# Interface edits to a minibinder against a Rickettsia ankyrin repeat protein

The binder covered a mostly helical surface on an ankyrin repeat domain-containing protein from Rickettsia. Aliphatic side chains and a tryptophan formed a hydrophobic patch there, bordered by several acidic residues and an arginine. All structures and effects on binding described here were computed, with none measured in the laboratory.

Target sequence, possibly a single domain of the protein: MFEKLIEAIKAENTAEAQKLIAQMDTNELSKVNNDGDTTLSLAVLYRLEKVCELLIPRMSEQAINHIDNQWQHSFKYS

Starting minibinder, 67 residues: SMAEYIREAKETKALLEELAKKARSPPEAFFIEVLIRYIEKGEPEILEKVKILAENLKKEVEKELAQ

The predicted pose of the binder on its target:
Amino acid sequence: MFEKLIEAIKAENTAEAQKLIAQMDTNELSKVNNDGDTTLSLAVLYRLEKVCELLIPRMSEQAINHIDNQWQHSFKYS
Amino acid sequence: SMAEYIREAKETKALLEELAKKARSPPEAFFIEVLIRYIEKGEPEILEKVKILAENLKKEVEKELAQ
């Protein structure tokens, strides 16, 4: 389900992303792929406000702290 | 307590507003606005996570100043 949520975010399919988030637990929502992407960092990159709002209360502290690395990459080199 | 919540929310919003002045990319500016709107909704259970995210953004700025 993590991979499907990533695809929905990249497609800017907010309805599908919302459906997937409702079915996922904190561990799945908090995964990091091999490229270092999280669901929240991609939602921010694609500027999906509703998806960000759904993810923030659900993510673990570990996943929130990992955004620090994603923010550095996205904001300095994009 | 409600008084502590209001104080912490105001402090976090002020930090985010300062970080917004330093935003260098559209995704950064967008995310700061999302966090500010969450504080304005007045949902205390979310404030702690918003504080963590705001502090992470502040740390990124401090790393750049240390270069």
């Amino acid at each position: 389900m993590f991979e499907k949520l990533i695809e929905a975010i990249k497609a800017e399919n907010t309805a599908e992303a919302q459906k997937l988030i409702a079915q996922m637990d904190t561990n799945e929502l908090s995964k990091v792929n091999n490229d270092g992407d999280t669901t929240l960092s991609l939602a921010v990159l694609y500027r999906l406000e509703k998806v960000c709002e759904l993810l923030i209360p659900r993510m673990s502290e570990q996943a929130i702290n990992h955004i620090d690395n994603q923010w550095q990459h996205s904001f300095k080199y994009s | 307590s409600m008084a502590e919540y209001i104080r912490e929310a105001k402090e976090t919003k002020a930090l985010l507003e300062e970080l917004a002045k330093k935003a260098r990319s559209p995704p950064e500016a967008f995310f700061i606005e999302v966090l500010i709107r969450y504080i304005e909704k007045g949902e205390p259970e979310i404030l702690e996570k918003v504080k963590i995210l705001a502090e992470n953004l502040k740390k990124e700025v401090e790393k750049e100043l240390a270069q």

The starting binder met the target with its second and third helices. On helix 2, Phe30 and Phe31 lay against target Val44, while Arg37 and Lys41 formed salt bridges with target Glu49 and Glu53, respectively. On helix 3, Lys49, Ile52 and Leu53 gathered around target Ile64. Each step made one edit to the best design so far and was compared with that design.

## Step 1: V34N

Once V34N was introduced, the binder was predicted to bind more loosely. Val34, on helix 2, had only grazed target Glu49, Cys52, Glu53 and Ile56, yet the asparagine variant could not be placed reliably on the target. A polar amide may have been costly in a partly buried space. The starting design was kept.

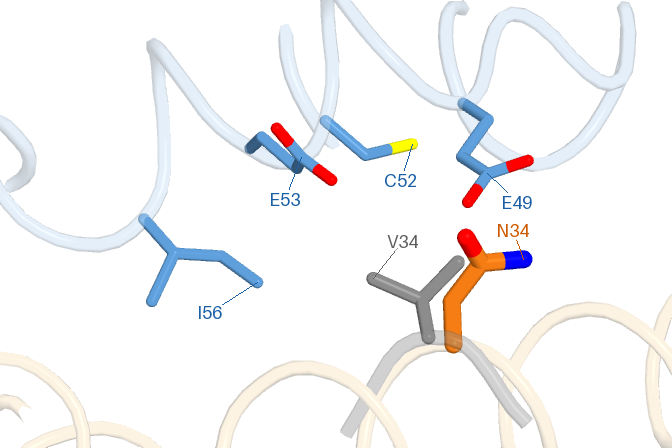
V34N with the old side chain in gray, the new one in orange, and target Glu49, Cys52, Glu53 and Ile56 in blue. These views use one predicted model apiece and draw its polar contacts as dashes; the description keeps to bonds found in a majority of the models.

## Step 2: P27M

The binding outlook for P27M was likely neutral. Pro27, early in helix 2, had rested on target Val44, Leu45 and Phe75. Methionine left Val44, kept the other two and reached target Ser74 and Ser78, while binder Glu60 met target Trp71 and Phe75. The extra reach brought no evident benefit, and proline stayed.

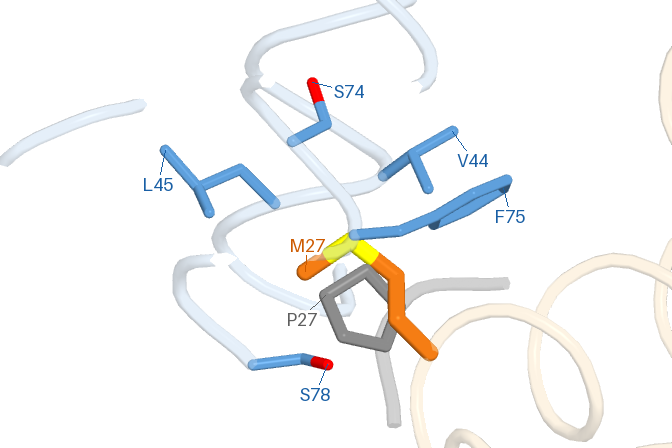
P27M beside target Val44, Leu45, Ser74, Phe75 and Ser78.

## Step 3: E28N

With E28N, predicted affinity rose. Glu28, on helix 2, had lain against target Phe75, whereas asparagine only brushed Trp71 and Phe75. Binder Phe31 gained contact with target Ile56, and binder Ile46 replaced Lys49 in packing against target Pro57. Removing a negative charge beside aromatic rings, on an already acidic surface, may have mattered more than the lost packing. E28N was carried forward.

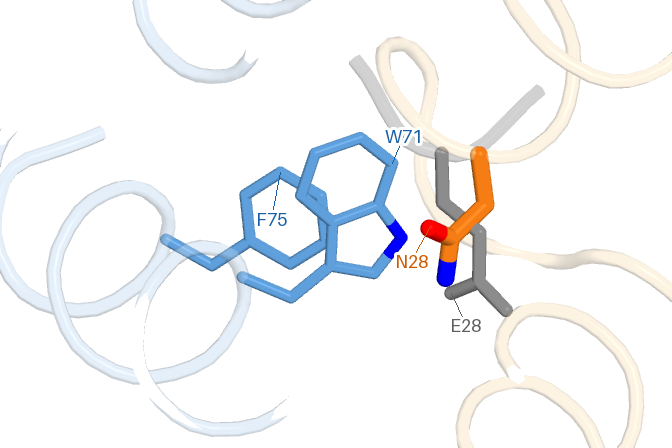
E28N with target Trp71 and Phe75.

## Step 4: F30I

F30I likely made a far looser binder than the best design so far. The ring of Phe30, on helix 2, had spanned target Val44, Arg47, Leu48, Glu49 and Cys52, where a loop joins two helices. With isoleucine, no dependable binding arrangement emerged. A shorter, branched side chain probably could not fill that space, and Phe30 was retained.

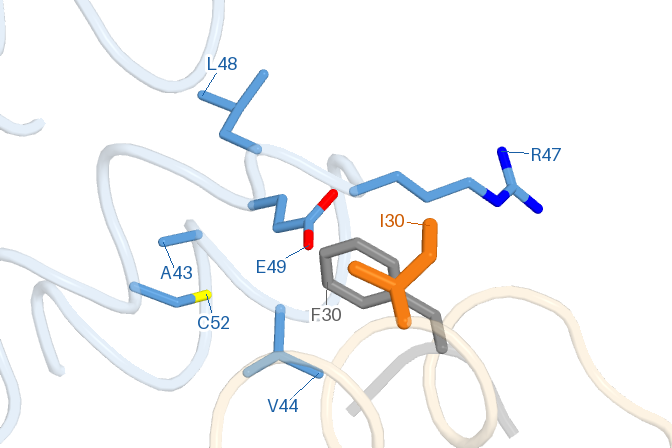
F30I among target Ala43, Val44, Arg47, Leu48, Glu49 and Cys52.

## Step 5: N56K

Once N56K was in place, the binder was expected to bind about as before. Asn56, on helix 3, had made only glancing contact with target Ile64 and Asp68. Lysine lay along target Asn65, Ile67 and Asp68, with a hydrogen bond to the Asn65 backbone and a salt bridge to Asp68. The cost of desolvating and ordering a flexible side chain may have cancelled those gains. The edit was not kept.

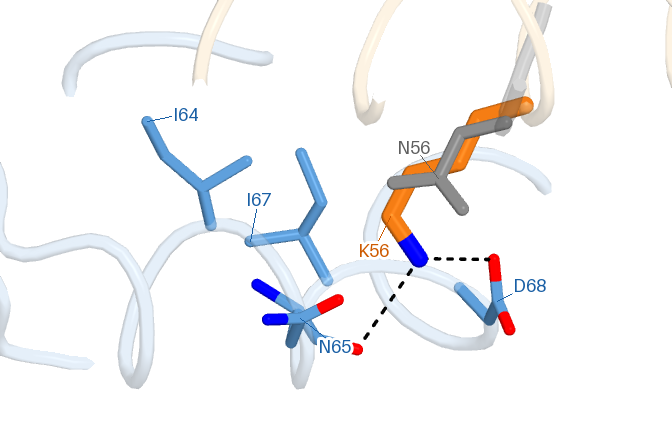
N56K near target Ile64, Asn65, Ile67 and Asp68.

## Step 6: F31L

The binding outlook for F31L was likely positive. Phe31, on helix 2, had contacted target Leu40, Val44, Cys52, Ile56 and Trp71, of which leucine kept only Val44. Binder Leu53 now reached target Leu40, and binder Phe30 lost target Cys52. The smaller side chain may have let the helices settle more comfortably, although the contacts alone did not explain the gain. F31L joined E28N in the best design so far.

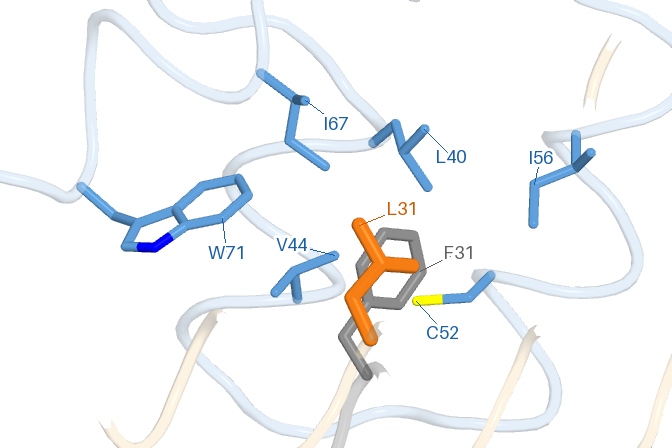
F31L with target Leu40, Val44, Cys52, Ile56, Ile67 and Trp71.

## Step 7: P27A

With P27A, computed affinity fell. In the best design so far, binder Pro27 now rested on target Trp71, whereas alanine merely skimmed target Val44. Added packing by binder Phe30 on target Leu48 and Cys52, and by binder Lys49 on target Ile56, did not compensate. Losing the contact between proline and tryptophan was a plausible cause, and the edit was dropped.

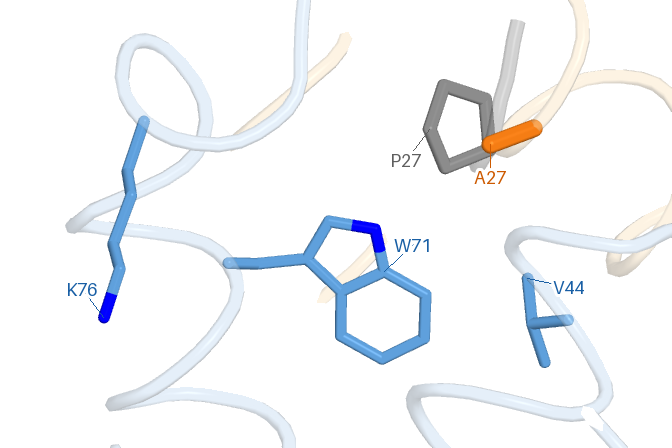
P27A near target Val44, Trp71 and Lys76.

## Step 8: P27L

P27L likely loosened binding. Leucine exchanged the proline's contact with target Trp71 for Val44, Leu45 and Phe75. Elsewhere, binder Phe30 gained target Cys52 and binder Lys49 gained target Ile56. Both a small and a larger replacement had now fared worse in this design, suggesting that proline's fit or rigidity was useful here. Pro27 remained.

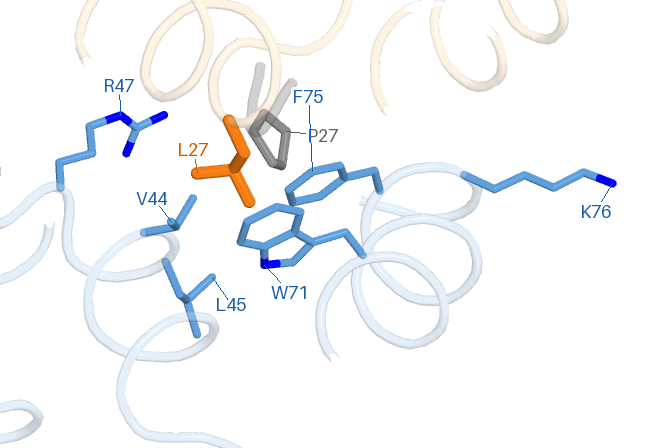
P27L among target Val44, Leu45, Arg47, Trp71, Phe75 and Lys76.

## Step 9: P26E

Once P26E was made, the binder was predicted to hold the target more loosely. Pro26, near the start of helix 2, had scarcely met target Arg47. Glutamate packed against that arginine and formed a salt bridge with it. An ion pair at the rim competes with water, and this one may have been worth less than proline's restraint on the backbone. The edit was set aside.

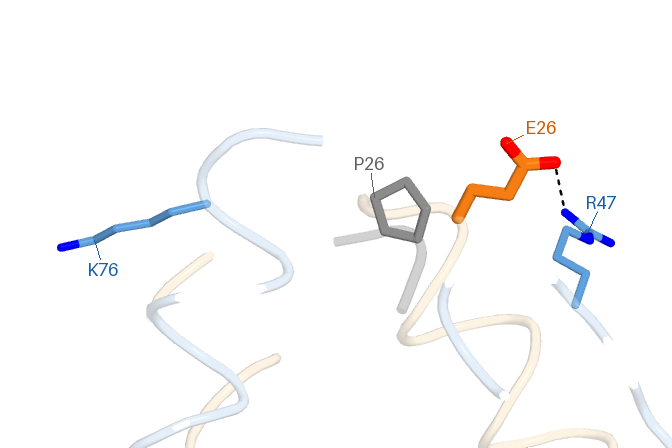
P26E with target Arg47 and Lys76.

## Step 10: L35R

The predicted binding outlook for L35R was strongly negative. Leu35, on helix 2, had only light contact with target Ile56, but the arginine variant had no reliable placement on the target. A long, charged side chain may have disturbed hydrophobic packing beside the interface or within the binder. Leu35 was kept.

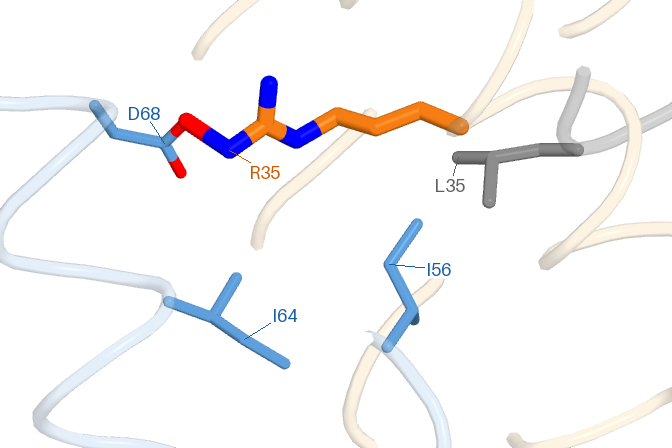
L35R near target Ile56, Ile64 and Asp68.

## Step 11: L31I

With L31I, modelled affinity dropped sharply. Binder Leu31 had packed against target Val44, and isoleucine kept that contact while adding Trp71, so the contacts did not account for the loss. Isoleucine branches closer to the backbone, which may have been awkward in this particular design. Leucine stayed.

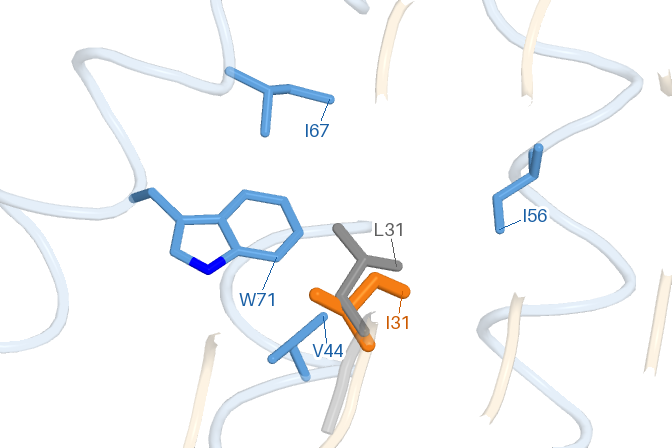
L31I beside target Val44, Ile56, Ile67 and Trp71.

## Step 12: L53F

L53F likely gave a looser binder. On helix 3, phenylalanine met the same target residues as leucine had: Leu40, Ile56 and Ile64. Around it, binder Leu35 and Ile46 gained target Ile56, binder Val34 lost target Glu49, and binder Lys49 traded packing on target Glu61 for Pro57. The larger ring seemed to shift an interface that leucine already fitted, and the edit was discarded.

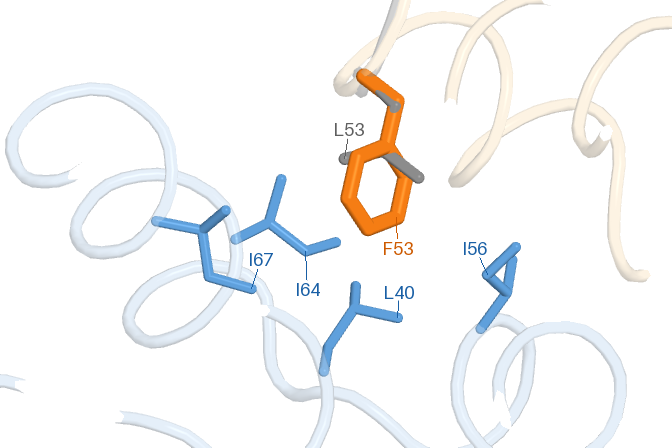
L53F among target Leu40, Ile56, Ile64 and Ile67.

## Step 13: K49L

Once K49L was introduced, the binder was expected to bind far more loosely. Lys49, on helix 3, had hydrogen-bonded to the backbone of target Pro57 and Met59 while lying against Glu61 and Ile64. The leucine variant yielded no trustworthy model of the complex. Leucine can offer packing, but its side chain cannot donate hydrogen bonds to backbone carbonyls, which probably explained the loss. Lys49 was retained.

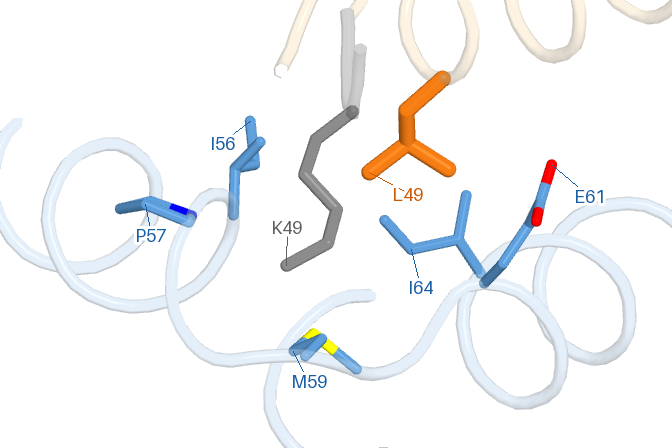
K49L with target Ile56, Pro57, Met59, Glu61 and Ile64.

## Step 14: L35Q

For L35Q, the computed binding outlook was strongly negative. Binder Leu35 had only skirted target Ile56, yet with glutamine the binder's position became uncertain. Glutamine is uncharged, so charge alone could not explain both this result and L35R. The position more likely needed a hydrophobic side chain, perhaps to support the binder's own helices. The edit was dropped.

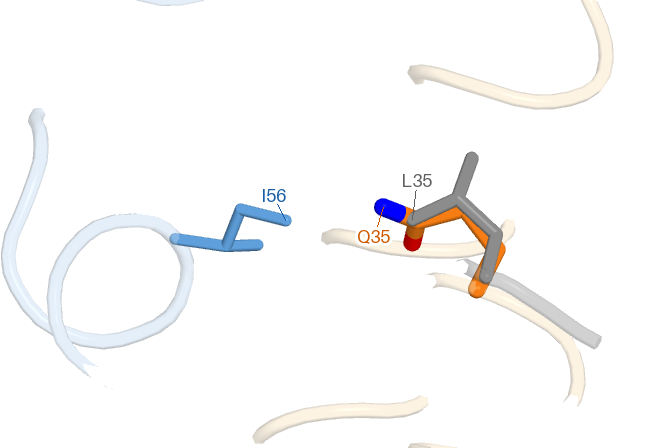
L35Q beside target Ile56.

## Step 15: Y38M

With Y38M, predicted affinity rose far above that of the best design so far. Tyr38, on helix 2, had packed against target Glu53, Ile56 and Pro57 and hydrogen-bonded to the Glu53 backbone. Methionine kept only the packing on Glu53 and Ile56, while binder Lys49 gained contact with target Ile56. A slimmer, flexible side chain may have seated the binder well enough to outweigh the lost hydrogen bond. Y38M was carried forward with E28N and F31L.

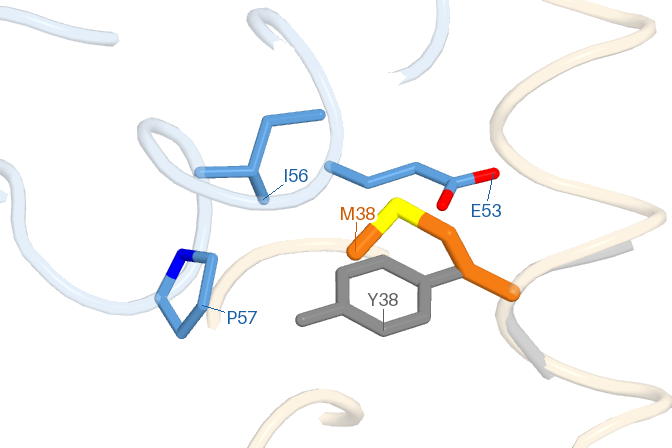
Y38M with target Glu53, Ile56 and Pro57.

## Step 16: N28I

N28I likely made binding neither tighter nor looser. Binder Asn28 by now formed a hydrogen bond with target Trp71, and isoleucine replaced it with packing on Trp71 and Phe75. The hydrogen bond therefore seemed dispensable when a nonpolar contact took its place. Asn28 stayed.

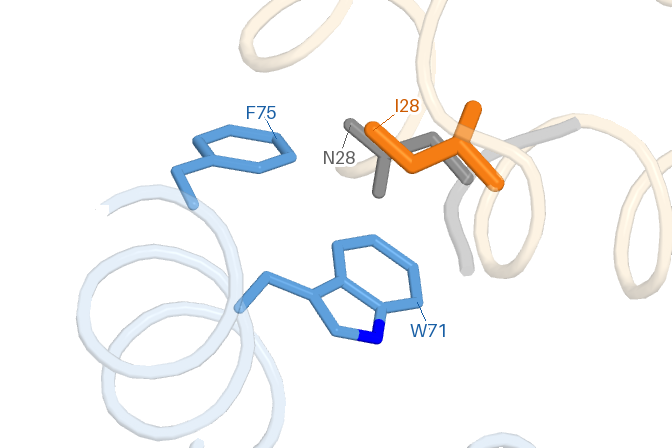
N28I beside target Trp71 and Phe75.

## Step 17: P27A

Once P27A was applied to the design carrying Met38, the binder was predicted to bind much as before. Binder Pro27 now only brushed target Val44 and Arg47, and alanine did likewise while also grazing Trp71. Unlike in step 7, proline had no firm contact with Trp71 to lose, which may explain the different outcome. The edit was not carried forward.

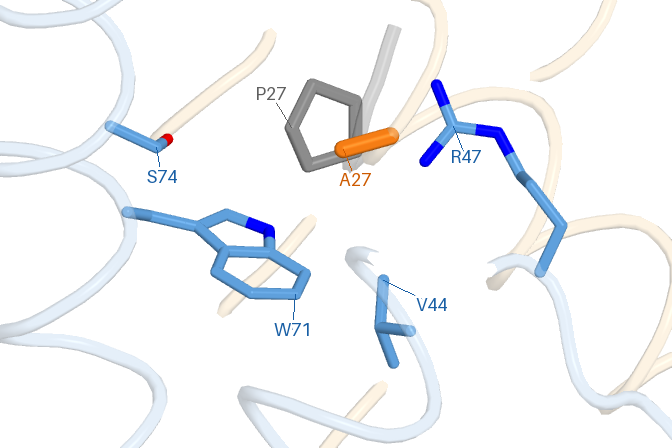
P27A near target Val44, Arg47, Trp71 and Ser74.

## Step 18: L31I

In the design carrying Met38, the binding outlook for L31I was likely neutral. Isoleucine kept leucine's contacts with target Val44 and Trp71 and added Cys52. Binder Pro26 gained target Phe75, while binder Leu53 lost target Leu40. Only Y38M separated this comparison from the large predicted loss in step 11, so methionine may have given helix 2 more room to adjust. Leu31 was kept.

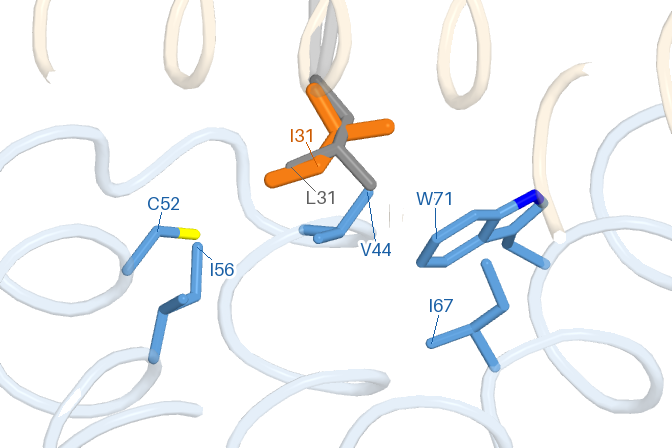
L31I among target Val44, Cys52, Ile56, Ile67 and Trp71.

## Step 19: N28E

With N28E, computed affinity fell steeply. Restoring the starting glutamate removed the hydrogen bond to target Trp71 and left the position without a consistent partner. Binder Lys49 also lost target Glu61, and binder Leu53 lost target Leu40. Because isoleucine had been tolerated without that hydrogen bond, the negative charge was the likelier cause, in agreement with step 3. Asn28 remained.

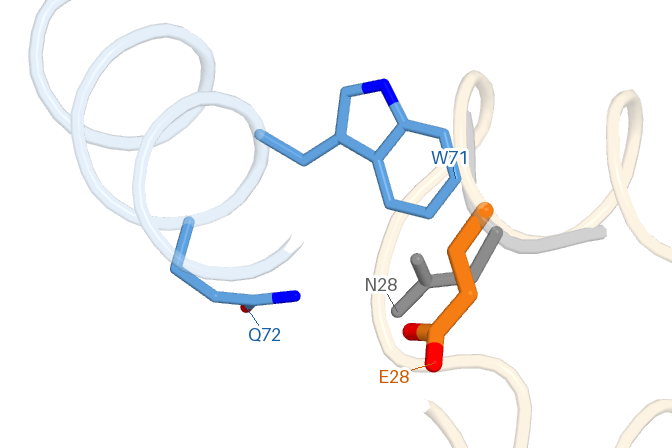
N28E with target Trp71 and Gln72.

## The best design overall

The best design combined E28N, F31L and Y38M, all on helix 2. It was predicted to bind far better than the starting design, and its interface was modelled with confidence.

Final sequence: SMAEYIREAKETKALLEELAKKARSPPNAFLIEVLIRMIEKGEPEILEKVKILAENLKKEVEKELAQ

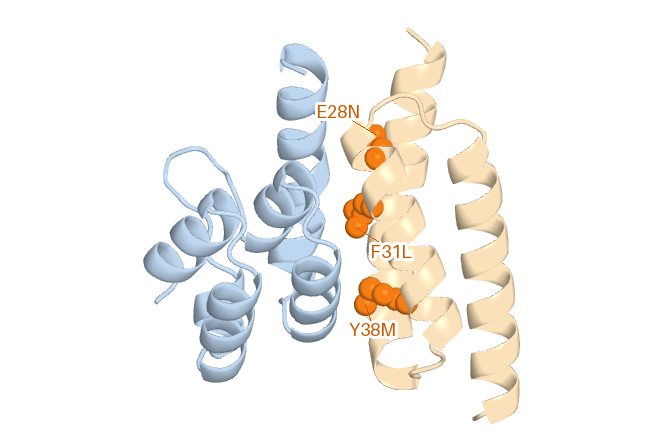
The whole final complex, with the target in pale blue, the binder in pale orange and the side chains that differ from the start as orange spheres.

## What this target wanted from a binder

The predictions favored a hydrophobic center with carefully sized side chains. Binder Phe30 supplied an aromatic ring against target Val44, Arg47 and Glu49. At binder positions 31, 38 and 53, slimmer residues outranked aromatic ones: leucine against target Val44 and Trp71, methionine against Glu53 and Ile56, and leucine against Leu40, Ile56 and Ile64, respectively. Binder Val34 and Leu35 were best left nonpolar despite their modest contact with the target.

Among polar residues, the predictions favored binder Lys49, which hydrogen-bonded to the backbone of target Pro57 and Met59. Binder position 28, beside target Trp71, did best uncharged, as either asparagine or isoleucine. Binder Arg37 and Lys41 still formed salt bridges with target Glu49 and Glu53 in the final design, although no edit tested their worth.

The predictions argued against glutamate at binder positions 26 and 28, polar side chains at 34 and 35, and aliphatic replacements for Phe30 or Lys49. Tolerance at positions 27 and 31 depended on the rest of the design, leaving proline and leucine the safer choices. Added contacts and new salt bridges were poor guides on their own, since the largest predicted gain came from an edit that gave up a hydrogen bond.